# Mutating a minibinder against D-ribose pyranase

The target was D-ribose pyranase from Escherichia coli O157:H7.

Target sequence: MKKGTVLNSDISSVISRLGHTDTLVVCDAGLPIPKSTTRIDMALTQGVPSFMQVLGVVTNEMQVEAAIIAEEIKHHNPQLHETLLTHLEQLQKHQGNTIEIRYTTHEQFKQQTAESQAVIRSGECSPYANIILCAGVTF

Starting binder sequence: SPSPAEIARDERLAEAFVEKQLRHYAENREEIKEILRQQRGGSDSPEALRAVEAELDQIIANNVRNFREGPEYFAEFFEEQLQ

The two are predicted to dock like this:
Amino acid sequence: MKKGTVLNSDISSVISRLGHTDTLVVCDAGLPIPKSTTRIDMALTQGVPSFMQVLGVVTNEMQVEAAIIAEEIKHHNPQLHETLLTHLEQLQKHQGNTIEIRYTTHEQFKQQTAESQAVIRSGECSPYANIILCAGVTF
Amino acid sequence: SPSPAEIARDERLAEAFVEKQLRHYAENREEIKEILRQQRGGSDSPEALRAVEAELDQIIANNVRNFREGPEYFAEFFEEQLQ
């Protein structure tokens, strides 16, 4: 479901086709992406755009009801983890809902990306900078 | 735990990729600066241009540090990019 303007046509197309419970991944430069999964590569060069830049564009256009994050981010990338949680809190206030945050192991995270509608790769070069966004409904 | 040989391999991959990345930044610096300038609002004031330079330098330094500090996370990515 689409709720606004998206800068990239591939991202806009995927968001417009999301049904309730569909998922979309935003990932760092290093996450392995299954061959069978639709890849939208936004990386212009390493570090550009950042994970948070891409996430911001996506969540501006998508209703999110849950997010899946690999637990390893807490230890290996704690500053980005804090920034991400702040973003999700601001997002849920904007949406008027509650976003459920679920943690998995990185290995389970990678397995779940195979079921997502697309994987959007950023240029982010810090580790474990990945999120699975679970689509909600708009009213 | 990773073996000393695995650690050494991942560190060698990271250094090879860092060398490739630094060359890429050097060869494409002006194009990358223009991307960053537009992302920051497109100003060409002296202050805006200095901010773009500082941002690019920080991106490069952060990337190199991340690749060197956690090469095992990126090892598959390094292999893909170095083909």
């Amino acid at each position: 479901m689409k709720k606004g303007t998206v800068l990239n046509s591939d991202i806009s197309s995927v968001i417009s086709r999301l049904g309730h419970t569909d998922t979309l991944v935003v990932c760092d430069a290093g996450l392995p992406i299954p061959k069978s999964t639709t890849r939208i590569d936004m990386a212009l060069t390493q570090g550009v755009p950042s994970f948070m830049q891409v996430l911001g564009v996506v969540t501006n256009e998508m209703q999110v009801e849950a997010a899946i994050i690999a637990e390893e981010i807490k230890h290996h990338n704690p500053q980005l983890h804090e920034t991400l949680l702040t973003h999700l809190e601001q997002l849920q206030k904007h949406q008027g809902n509650t976003i459920e945050i679920r943690y998995t192991t990185h290995e389970q995270f990678k397995q779940q990306t195979a079921e997502s509608q697309a994987v959007i790769r950023s240029g982010e070069c810090s580790p474990y900078a990945n999120i699975i966004l679970c689509a909600g409904v708009t009213f | 735990s990773p073996s000393p040989a695995e650690i050494a391999r991942d560190e060698r991959l990271a250094e090879a990729f860092v060398e490739k990345q630094l060359r890429h930044y050097a060869e494409n610096r002006e194009e990358i600066k223009e991307i960053l300038r537009q992302q920051r609002g497109g100003s060409d004031s002296p202050e805006a241009l200095r901010a773009v330079e500082a941002e690019l330098d920080q991106i490069i330094a952060n990337n190199v540090r991340n690749f060197r500090e956690g090469p095992e996370y990126f090892a598959e990515f390094f292999e893909e990019q170095l083909q």

All structures and effects described here were computed, and none was measured.

## 1. Position 67

Tryptophan in place of the binder's Phe67 was predicted to weaken binding, though with some doubt. The larger ring on helix 2 kept the contact with target Cys125 and reached target Gln46. However, binder Asn66 lost its hydrogen bond to the Cys125 backbone and binder Gln21 left Gln46, so fitting the indole may have disturbed its neighbours.

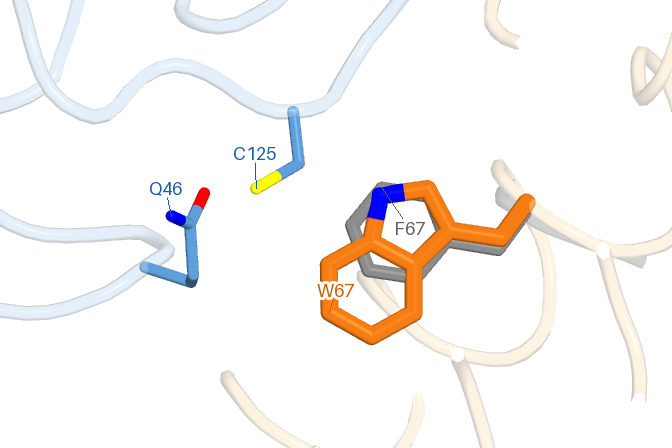
Tryptophan (orange) in place of Phe67 (gray), with target Gln46 and Cys125 in blue. The close-ups each come from a single predicted structure, whose polar contacts are dashed; some don't hold up in repeat predictions, and the text doesn't count them.

## 2. Positions 39, 74 and 77

With tyrosine in place of Gln39, valine in place of Phe74 and tyrosine in place of Phe77, predicted binding was far weaker than for the starting design. The mutant could not be placed reliably on the target. Phe74 had lain against target Gly30 and Cys125 to Pro127, a surface that valine may be too short to cover, but the three mutations were not separated.

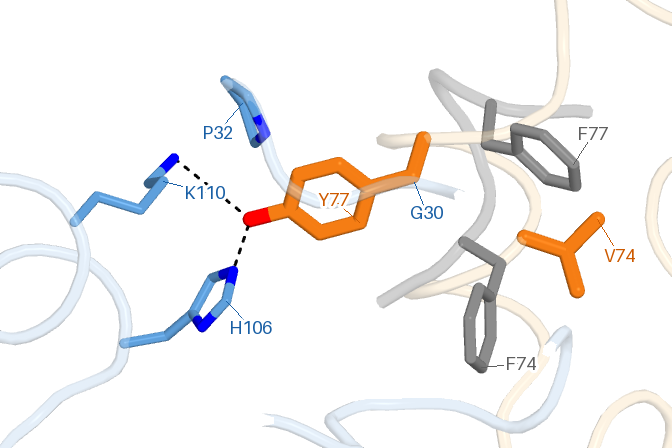
Tyrosine in place of Phe77 and valine in place of Phe74, with the old binder overlaid on the new pose near target Gly30, Pro32, His106 and Lys110.

## 3. Positions 44, 55 and 70

Threonine in place of Asp44, glutamine in place of Glu55 and tyrosine in place of Gly70 were together predicted to strengthen binding. Binder positions 44 and 55 had no lasting target contact before or after. Neither had the loop glycine, but Tyr70 rested against target His76 and Pro127 and hydrogen-bonded to the histidine, making it the likeliest contributor. This mutant became the best design so far, and all three mutations were carried forward.

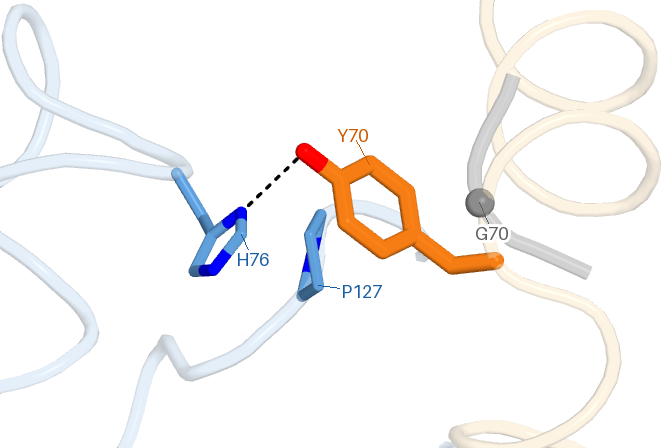
Tyrosine in place of Gly70, beside target His76 and Pro127.

## 4. Positions 36, 39 and 74

A mutant with tyrosine in place of Leu36, phenylalanine in place of Gln39 and methionine in place of Phe74 was predicted to bind far more weakly than the best design so far. Both new rings met target Val48, but Met74 held only target Gly30 and gave up Cys125 to Pro127. Binder Tyr25, Asn63 and Asn66 also lost their hydrogen bonds to the target backbone. Added bulk on helix 1 apparently could not offset these losses, and may have contributed to them.

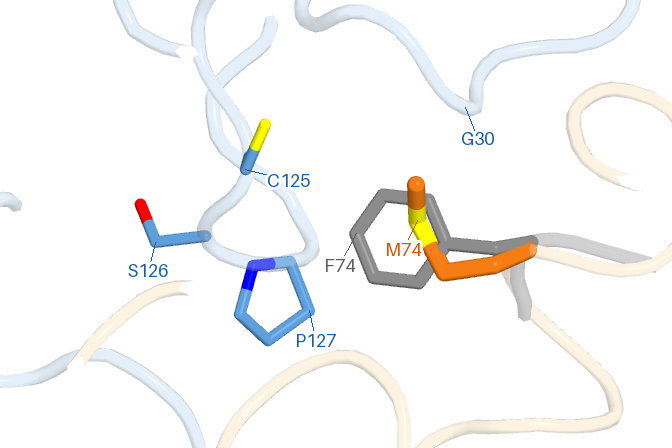
Methionine in place of Phe74, with target Gly30, Cys125, Ser126 and Pro127.

## 5. Positions 67, 76 and 77

Tryptophan in place of Phe67, aspartate in place of Glu76 and tyrosine in place of Phe77 left predicted binding about the same. Trp67 again reached target Gln46, and Tyr77 hydrogen-bonded to that residue, while the shorter Asp76 only grazed target Pro32. Gains and losses may have cancelled, and the mutant was not kept.

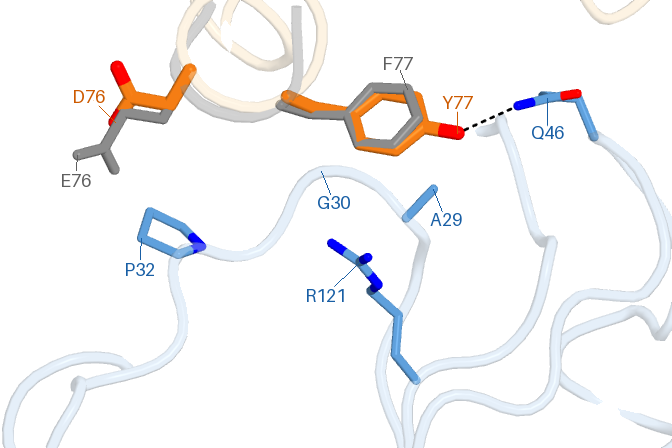
Tyrosine in place of Phe77 and aspartate in place of Glu76, near target Ala29, Pro32 and Gln46.

## 6. Positions 25, 59 and 73

Threonine in place of Tyr25, serine in place of Ile59 and histidine in place of Tyr73 were predicted to weaken binding greatly. His73 preserved hydrogen bonds to target Asp28 and the Tyr128 backbone, but lost the bond to Asn130 and the contacts with Gly30 and His106. Thr25 bonded to the side chain of target Gln46 instead of its backbone, and Ser59 lost the isoleucine's faint contact with that loop. The smaller side chains probably loosened both regions.

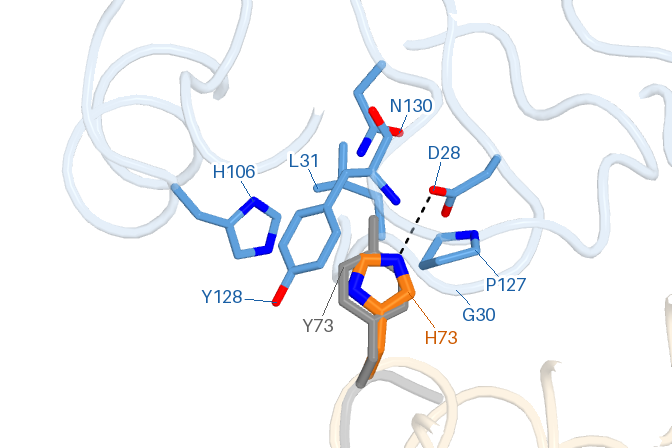
Histidine in place of Tyr73, among target Asp28, His106, Tyr128 and Asn130.

## 7. Positions 66, 70 and 76

Glutamate in place of Asn66, asparagine in place of Tyr70 and aspartate in place of Glu76 weakened predicted binding. Glu66 lost the hydrogen bond to the target's Cys125 backbone, plausibly because a carboxylate cannot donate one as an amide can. Asn70 still touched target Pro127 but no longer His76. Asp76 lost target Pro32, and binder Glu80 lost its salt bridge to target Arg121.

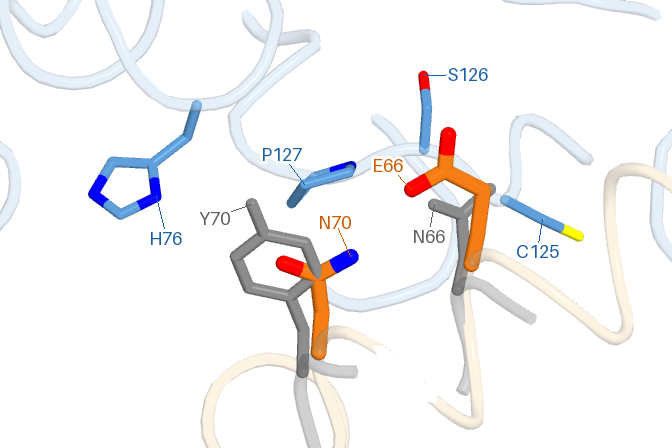
Glutamate in place of Asn66 and asparagine in place of Tyr70, with target His76 and Cys125 to Pro127.

## 8. Positions 25, 67 and 73

With histidine in place of Tyr25, leucine in place of Phe67 and serine in place of Tyr73, binding was predicted to weaken sharply. No trustworthy arrangement of the complex emerged, so the new contacts were unknown. Serine would be expected to leave much of the Tyr73 site empty, although the other mutations could also have mattered.

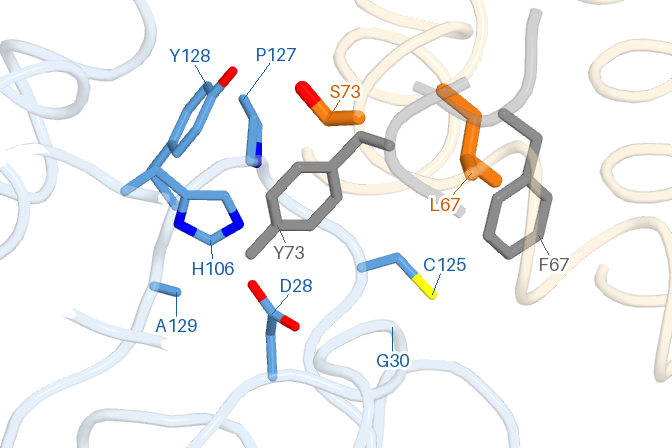
Serine in place of Tyr73 and leucine in place of Phe67, with target Asp28, His106, Cys125 and Tyr128.

## 9. Position 39

Methionine in place of Gln39 was predicted to strengthen binding. The glutamine had only brushed target Leu44, Val48 and Gln53, whereas methionine settled against Val48. A flexible, nonpolar side chain probably suited that hydrophobic spot better than an amide did. The mutation stood alone, so the gain was its own, and Met39 joined the best design so far.

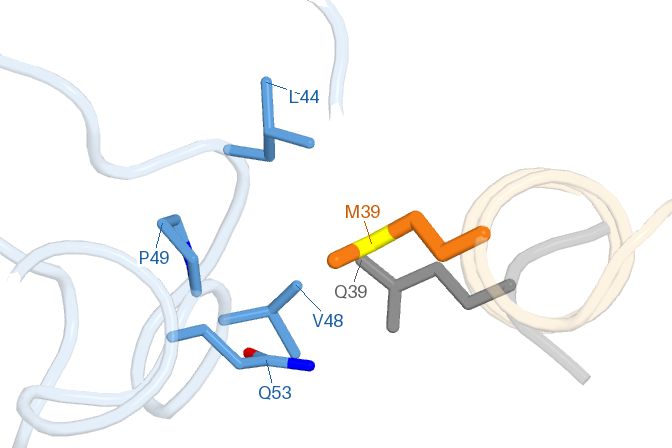
Methionine in place of Gln39, near target Leu44, Val48, Pro49 and Gln53.

## 10. Positions 63, 70 and 73

Glutamine in place of Asn63, valine in place of Tyr70 and histidine in place of Tyr73 brought a large drop in predicted binding. The mutant's position on the target was too uncertain to interpret. The original side chains had all made hydrogen bonds: Asn63 to the target's Gln46 backbone, Tyr70 to target His76, and Tyr73 to partners including target Asp28 and Asn130. Disturbing them together probably removed too much support.

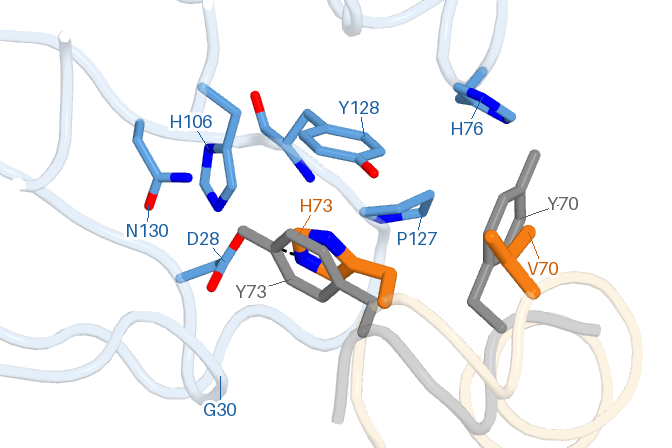
Histidine in place of Tyr73 and valine in place of Tyr70, with target Asp28, His76, Pro127 and Asn130.

## 11. Position 21

Glutamate in place of Gln21 made no appreciable difference to predicted binding. The two similarly shaped side chains both leaned on target Gln46, suggesting that this contact tolerated a negative charge. Gln21 was retained.

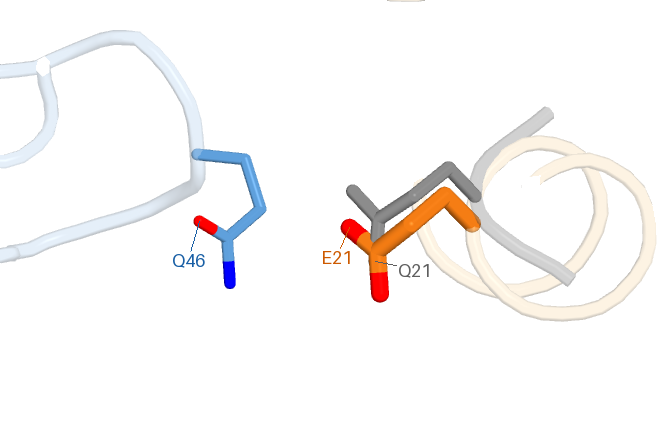
Glutamate in place of Gln21, beside target Gln46.

## 12. Positions 7, 61 and 76

With valine in place of Ile7, arginine in place of Ala61 and aspartate in place of Glu76, predicted binding was essentially unchanged. Binder positions 7 and 61 made no persistent target contact. Asp76 drew back from target Pro32, and binder Tyr70 lost a hydrogen bond to the target's His76 backbone, apparently at little cost. The mutant was set aside.

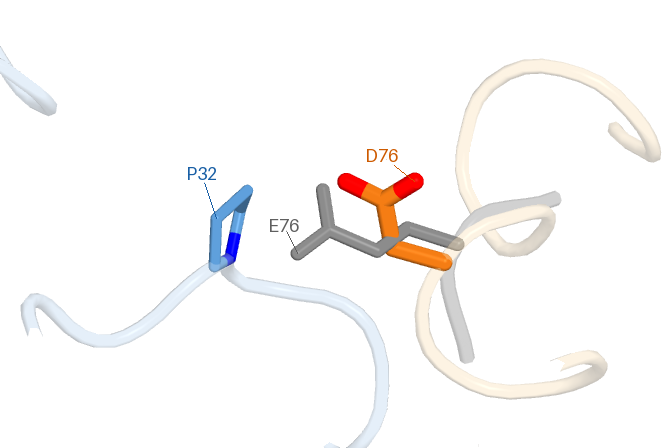
Aspartate in place of Glu76, beside target Pro32.

## 13. Positions 48, 61 and 67

Valine in place of Ala48, arginine in place of Ala61 and tryptophan in place of Phe67 were predicted to strengthen binding. Only Trp67 engaged the target, adding Gln46 to the Cys125 contact. It had done the same in mutants 1 and 5 without an overall gain, so the contacts did not explain this result. All three mutations entered the best design so far.

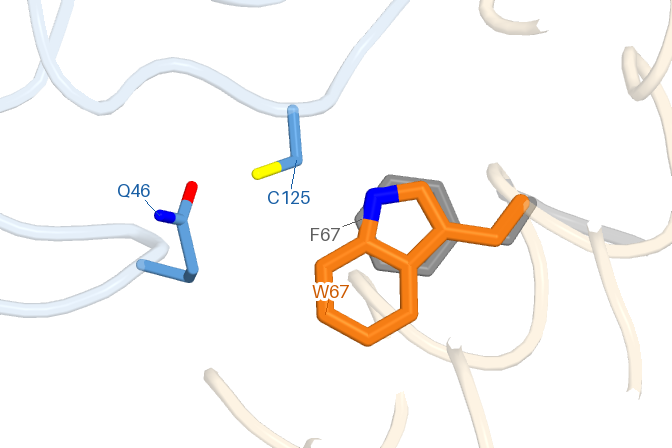
Tryptophan in place of Phe67, with target Gln46 and Cys125.

## 14. Positions 25, 26 and 67

Methionine in place of Tyr25, glutamate in place of Ala26 and tyrosine in place of Trp67 gave weaker predicted binding. Lacking a hydroxyl, Met25 lost the hydrogen bond to the target's Gln46 backbone, and binder Leu36 came away from target Val48. Tyr67 kept target Cys125 and hydrogen-bonded to Gln46, seemingly too little to compensate. Position 26 stayed out of the interface.

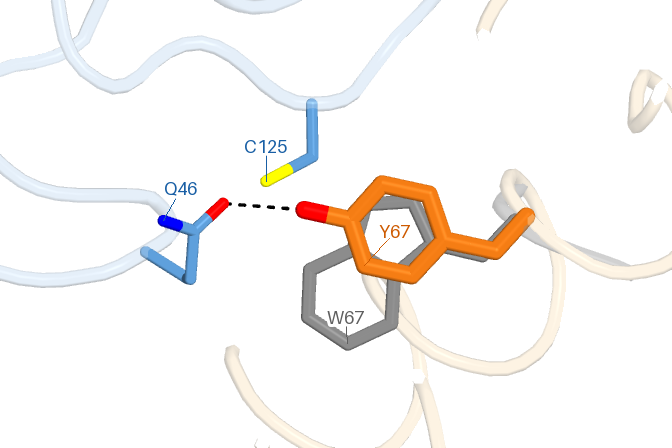
Tyrosine in place of Trp67, with target Gln46 and Cys125.

## The final design and what the target wants

Mutant 13 was the best overall and was predicted to bind far more strongly than the starting design, with a confidently modelled interface. It carried Met39, Thr44, Val48, Gln55, Arg61, Trp67 and Tyr70.

Final binder sequence: SPSPAEIARDERLAEAFVEKQLRHYAENREEIKEILRQMRGGSTSPEVLRAVEAQLDQIIRNNVRNWREYPEYFAEFFEEQLQ

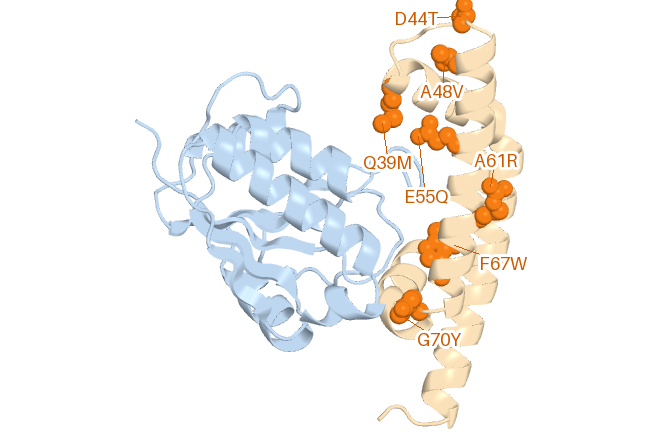
The final complex, with the target pale blue, the binder pale orange and side chains that differ from the start as orange spheres.

The predictions favored an aromatic cluster around the target's Cys125 to Tyr128 loop. Binder Tyr70 reached target His76, Tyr73 bonded to target Asp28 and Asn130, and Phe74 spanned target Gly30 and Pro127. They also favored hydrogen-bond donors facing the target backbone: binder Tyr25 and Asn63 at Gln46, and binder Asn66 at Cys125.

Along target Leu44 to Val48, the favored binder side chains were aliphatic: Ile32, Ile35, Leu36 and Met39. Position 67 accommodated phenylalanine or, depending on context, tryptophan, while positions 21 and 76 tolerated conservative changes.

The predictions argued against shrinking the rings at 70, 73 and 74, giving up the backbone hydrogen bonds, or adding aromatic bulk at 36 and 39. Those warnings all came from combined mutations, so the cost of any single change remained an inference.